# Side-chain variation in a nanobody designed against an NTF2-related export protein

The starting design was a 118-residue nanobody (VHH) that could not be placed with confidence on its target, an NTF2-related export protein from Mortierellaceae. All structures and binding effects described here were computed, and no design was made or tested.

Target sequence, possibly a single domain: MSDPLRAHIEIAATAADQFMNVYYNLHDTKREFLGRLYRDSSAILWNGNAYSGVKPFSEFIEKLPKSEHTVECYDAHPLPTADPNGAASLILNVSGTVQYKNEKSKRVFSQCFVLSMEGTSGTFYIWSDCFRFV

Starting nanobody: EVQLVESGGGLVQPGRSLTLSCAASGFRLVIYTAGWYRQAPGKQRELVAAIGIGGTDYADSVKGRFTISRDNAKNSIYLQMNSLRPEDTALYYCAAKQMGFFEEETYWGQGTQVTVSS

The predicted pose of the binder on its target:
Amino acid sequence: MSDPLRAHIEIAATAADQFMNVYYNLHDTKREFLGRLYRDSSAILWNGNAYSGVKPFSEFIEKLPKSEHTVECYDAHPLPTADPNGAASLILNVSGTVQYKNEKSKRVFSQCFVLSMEGTSGTFYIWSDCFRFV
Amino acid sequence: EVQLVESGGGLVQPGRSLTLSCAASGFRLVIYTAGWYRQAPGKQRELVAAIGIGGTDYADSVKGRFTISRDNAKNSIYLQMNSLRPEDTALYYCAAKQMGFFEEETYWGQGTQVTVSS
């Protein structure tokens, strides 16, 4: 494997691990800060409902009951880039369950993210988020 | 034990070239955004060049003259400095910032002096 490809794989794995340590904990315990991971340009689909912009999505998410997510598994892979100096991106597939405070049963969910780096800053954000109950 | 160790500084005549090296230990540089900063006498520290997996960035004053590069196998970055000018005289620092979703801490080397004079 070439050194540049191996570097992209390592970056994707590291970013995914860091993201998984943060995202669901924020959603469950500090949901008001979740929007900081998104940008107004983020493509968001929640159970078939599209959201455009951080504010509308944050307003929707804040109306959901208090939640406890349990991640069962996830996989991450770098997205191909034509430009070796282009922004690093990865796809992240997550499966798990979520327990809402007002429900007795857990719901199974699937969530797919595309995470992208802003330039050379080293900061990643959610470029795309697709969530659904299964 | 995170360390960044610079080398390659010195005294050179205007128009000449130098290559600065920075070796990292205690962490894998490939998962960091790394770069070179400089501080001239009486001035604030400024970014010279940065490199991450997503690309490179340069200060306007060095574009076309300086080139940053990274060798992941040697866990090192380099700064090729061509067409040096007296105003490039400064203490040059290697720096690395871990990538993440929030602002992460920056690690700094001790610096290497570059002096450009006749």

Residues are numbered sequentially along each chain, without an antibody numbering scheme. Each trial introduced one mutation into a binding loop (CDR) of the incumbent, the best design up to that point.

## 1. Val30Trp

Val30 in CDR1, whose contacts were undefined, was replaced by the much larger tryptophan. The predicted effect on binding was a loss. The variant also lacked a reliable placement, so no contact could explain the result.

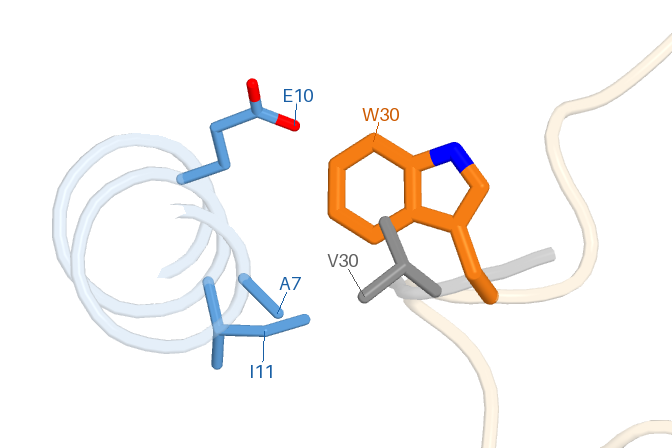
Val30Trp, with the old side chain in gray, the new one in orange, and target residues Ala7, Glu10 and Ile11 in blue. Each close-up shows one of several predicted models, with close polar atoms joined by dashes; the text goes by what most predictions agree on, which may be fewer bonds.

## 2. Arg28His

Arg28, another CDR1 residue without an assignable partner, became histidine. Predicted affinity went down. The binding mode remained unresolved, leaving the loss of arginine's reach and positive charge as only a possible cause.

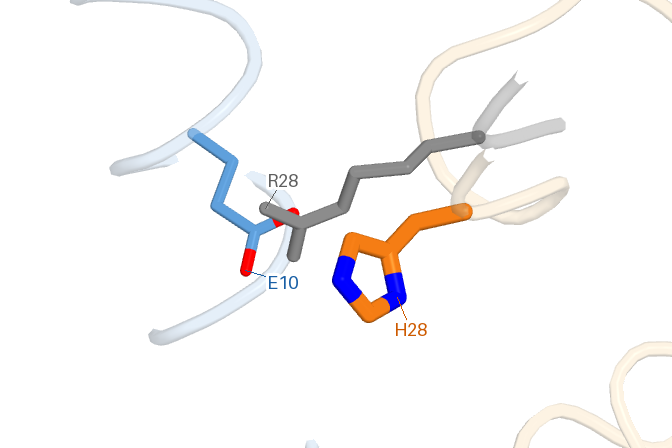
Arg28His with target residue Glu10.

## 3. Gly55Glu

Gly55 in CDR2, likewise without defined contacts, was changed to the acidic glutamate. Versus the incumbent, the variant was predicted to be by far the stronger binder, and it was carried forward. The nanobody now had a defined position, with Glu55 grazing target loop residues Asn85, Gly119 and Thr120. Such light contacts hardly explained the gain, although replacing a flexible glycine may have steadied CDR2.

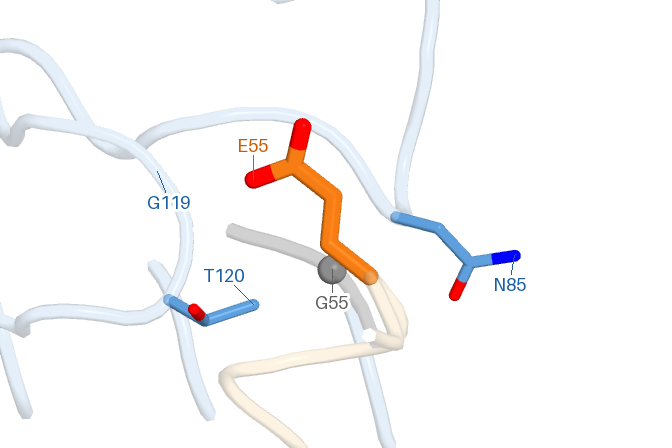
Gly55Glu with target residues Asn85, Gly119 and Thr120.

## 4. Gly100Leu

Leucine replaced Gly100 in CDR3, whose backbone was hydrogen-bonded to the backbone of target Gly122 and Phe124. The mutation greatly weakened the modelled association. The nanobody could no longer be placed reliably, which suggested that the close approach of the two backbones left little room for a bulky side chain.

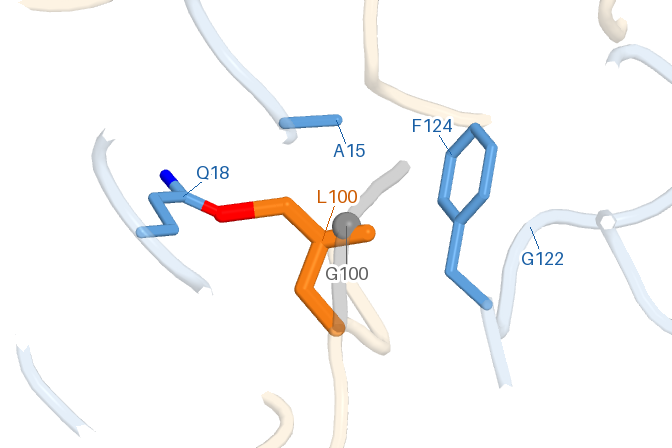
Gly100Leu with target residues Ala15, Gln18, Gly122 and Phe124.

## 5. Met99Gln

Met99 in CDR3, which lay against target Ile11, Met117 and Gly122, became glutamine. Predicted engagement with the target faded sharply, and no dependable arrangement of the complex remained. Glutamine is close to methionine in length, but its polar amide probably suited this largely hydrophobic patch poorly.

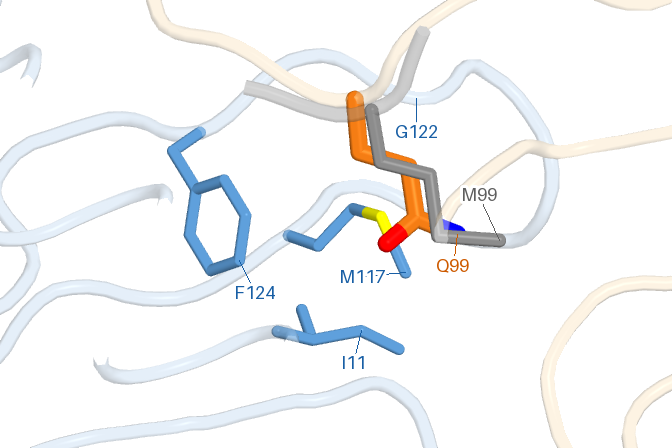
Met99Gln with target residues Ile11, Met117, Gly122 and Phe124.

## 6. Ala34Leu

Ala34 in CDR1, which had no persistent contact with the target, was enlarged to leucine. The binding prediction was essentially unchanged, and the incumbent was retained. Leucine found no lasting partner either, consistent with a position outside the interface.

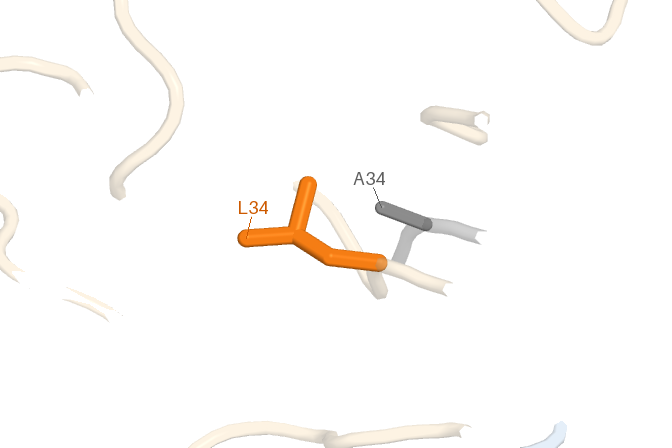
Ala34Leu, with no target residue near enough to be drawn.

## 7. Arg28Tyr

Tyrosine replaced Arg28, which in the incumbent formed a salt bridge with Glu10 on a target helix. Predicted affinity fell. Tyr28 made no stable target contact, and binder Phe101 lost its packing against target Leu115 and Tyr125, although the backbone of binder Phe102 gained a hydrogen bond to target Gln18. Together with the histidine result, this suggested a preference for a long, positively charged side chain.

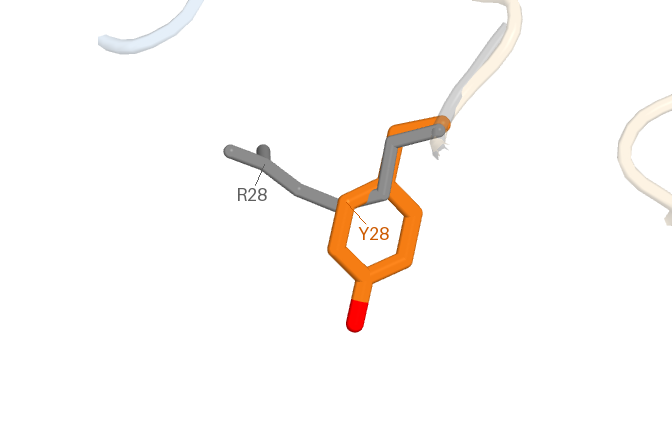
Arg28Tyr, with the old binder superimposed on the new pose and no target residue near enough to be drawn.

## 8. Thr33Tyr

Thr33 in CDR1, which brushed target Thr120, Ser121 and Gly122, became tyrosine. The variant was expected to be a much weaker binder than the incumbent. Its position on the target became uncertain, perhaps because the ring was too large to fit beside that loop.

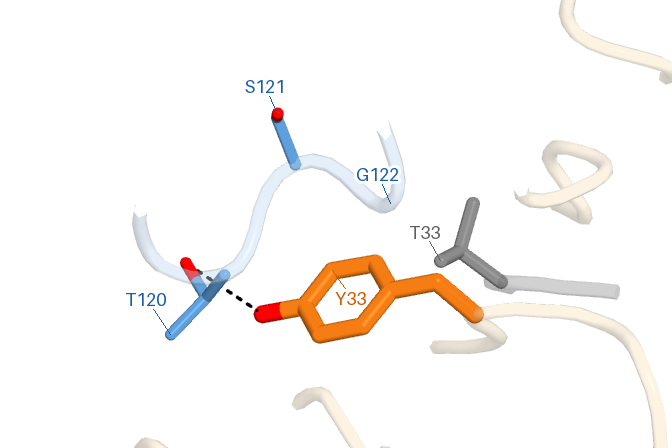
Thr33Tyr with target residues Thr120, Ser121 and Gly122.

## 9. Gly100Thr

Gly100, still paired through its backbone with target Gly122 and Phe124, was changed to threonine. The mutation weakened the computed association. Thr100 kept the pairing and added a hydrogen bond to target Gln18. Threonine thus seemed easier to accommodate than leucine, but crowding or backbone strain may have outweighed the new bond.

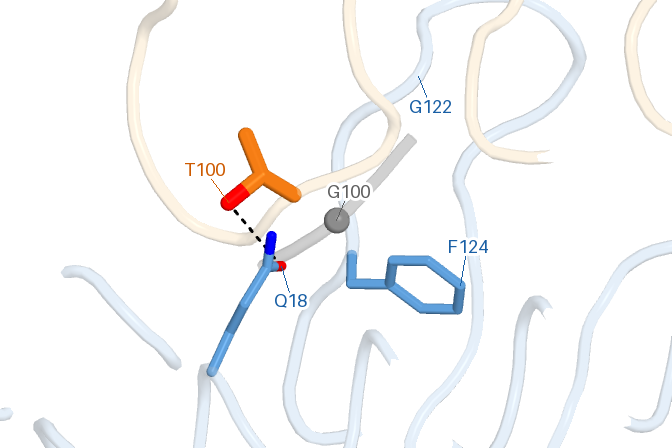
Gly100Thr with target residues Gln18, Gly122 and Phe124.

## 10. Glu104Arg

Arginine reversed the charge of Glu104, a CDR3 residue in marginal contact with target Gln18. Predicted engagement intensified, and the variant became the incumbent. Arg104 hydrogen-bonded to target Thr123 and to the backbone of target Gly122. Its long side chain, rich in hydrogen-bond donors, probably secured the same segment that binder Gly100 held.

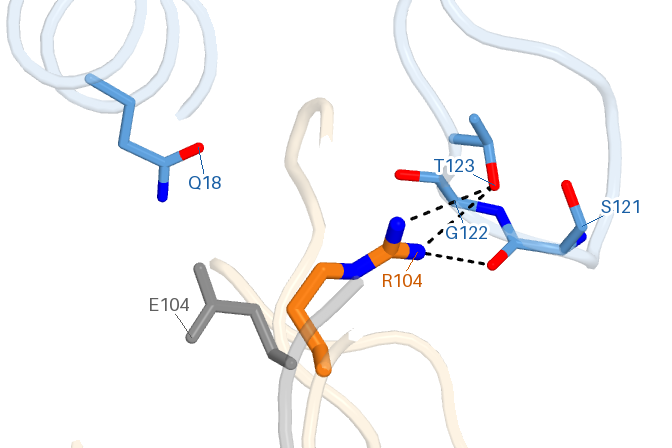
Glu104Arg with target residues Gln18, Ser121, Gly122 and Thr123.

## 11. Met99Ser

Serine replaced Met99, which packed against target Ile11, Met117 and Gly122 and now bonded through its backbone to target Gln18. The prediction was a large loss of binding. Ser99 touched target Gly122 and Phe124 but no longer packed against Ile11 or Met117, and a new hydrogen bond between binder Asn72 and target Asp3 did not compensate. The glutamine and serine results implied a need for both length and hydrophobicity.

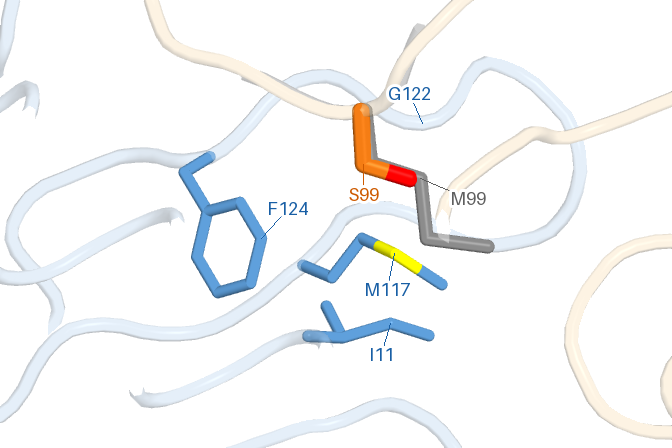
Met99Ser with target residues Ile11, Met117, Gly122 and Phe124.

## 12. Glu55His

Glu55, then skimming target Asn85, Ala87, Gly119 and Thr120, became histidine. Predicted affinity dropped steeply. His55 rested against the last three of these, and hydrogen bonds appeared at binder Thr33 and Phe101. However, binder Val30 and Ile53 lost their packing against target Glu10 and Ala88, respectively, and binder Met99 lost its bond to target Gln18. The ring may have gained local contact by displacing the wider interface.

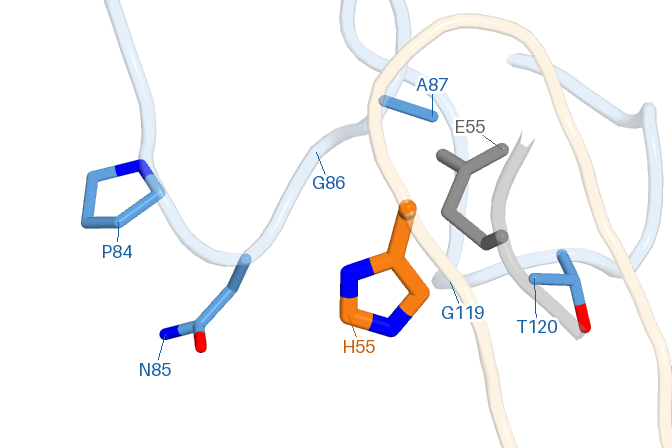
Glu55His with target residues Pro84 to Ala87, Gly119 and Thr120.

## 13. Ile53Val

Ile53 in CDR2, nestled among target His8, Ile11, Ala87, Ala88 and Met117, was shortened to valine. The variant was predicted to be the stronger binder and replaced the incumbent. Val53 kept only the His8 contact, while binder Phe101 lost its packing against target Leu115. The contacts did not explain the gain, though relief of crowding was one possibility.

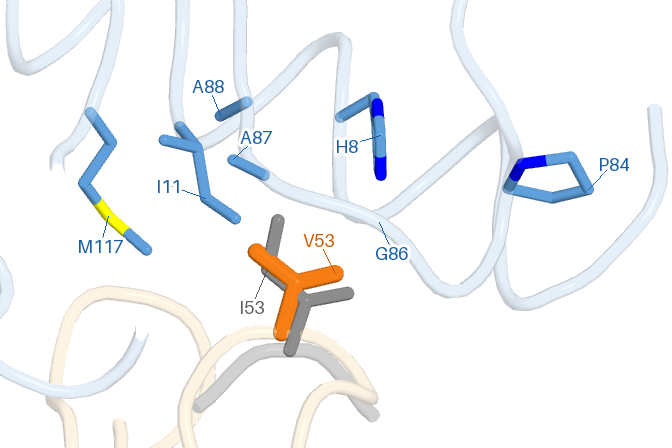
Ile53Val with target residues including His8, Ile11, Ala87, Ala88 and Met117.

## 14. Ile51Gln

Glutamine replaced Ile51, a CDR2 residue that only just reached target Thr120. The modelled association weakened. Gln51 kept that faint contact, binder Val53 picked up target Ile11 and Met117, and binder Phe101 no longer leaned on target Gln18. The effect was probably indirect, as isoleucine here commonly supports CDR2 from within the fold.

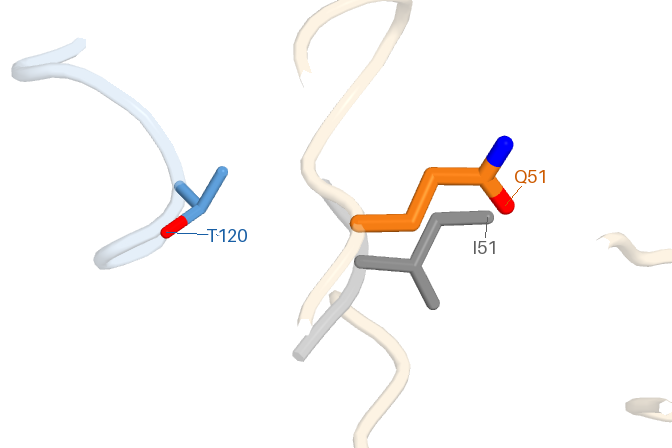
Ile51Gln with target residue Thr120.

## 15. Phe101Ile

Phe101 in CDR3, seated among target Ala15, Gln18, Phe19, Leu37 and Phe124, became isoleucine. Predicted engagement faded. Of those partners Ile101 retained only Gln18 and Phe19, adding a backbone hydrogen bond to the former. New contacts from binder Val53 and Lys97 to target Ile11 and Ser121, respectively, did not compensate. The aromatic ring probably filled this mostly hydrophobic pocket more completely.

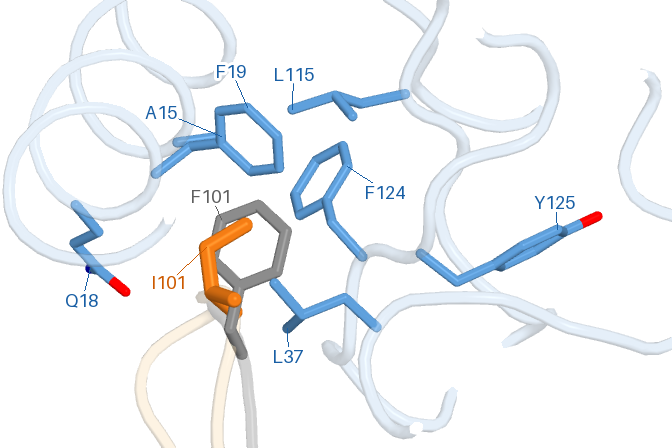
Phe101Ile with target residues including Ala15, Gln18, Phe19, Leu37 and Phe124.

## 16. Thr33Leu

Leucine replaced Thr33, by then resting against target Thr120. The computed effect on binding was a large loss. Leu33 contacted target Thr120 and Ser121, and binder Phe101 exchanged target Gln18 for Leu115 and Tyr125. Binder Ile31 lost its packing against target Thr14, and binder Glu55 its backbone bond to target Asn85. As with tyrosine, extra bulk seemed to unsettle the overall fit.

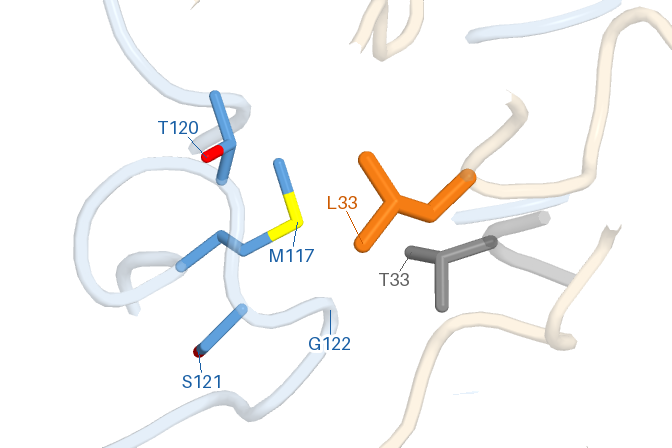
Thr33Leu with target residues Met117, Thr120, Ser121 and Gly122.

## The best design and the preferences of the target

The best design of the series, Ile53Val + Gly55Glu + Glu104Arg, had a confidently modelled interface and was predicted to bind far better than the start.

Final nanobody: EVQLVESGGGLVQPGRSLTLSCAASGFRLVIYTAGWYRQAPGKQRELVAAIGVGETDYADSVKGRFTISRDNAKNSIYLQMNSLRPEDTALYYCAAKQMGFFERETYWGQGTQVTVSS

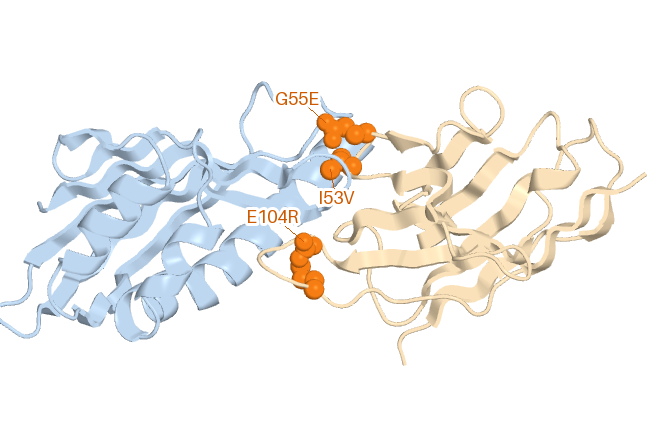
The final complex, with the target in pale blue, the binder in pale orange and the side chains that differ from the start as orange spheres.

The predictions favored an interface built around CDR3. They called for a long hydrophobic side chain, Met99, against target Ile11 and Met117, glycine at binder position 100 for backbone pairing with target Gly122 and Phe124, and an aromatic Phe101 in the pocket lined by target Phe19, Leu37 and Phe124. Binder Arg104 added hydrogen bonds to target Gly122 and Thr123, while binder Phe102, which was never varied, covered target Val22 and Leu37.

In CDR1, the predictions favored a positive Arg28 opposite target Glu10 and a compact Thr33 beside target Thr120. In CDR2, they favored hydrophobic Ile51, the smaller Val53 against target His8, and Glu55 along the target loop from Asn85 to Ala87. They disfavored added bulk at binder positions 30, 33 and 100, polar replacements at 51 and 99, and histidine at 55. Extra contact at a mutated residue was not enough to raise predicted affinity, particularly when contacts were lost elsewhere.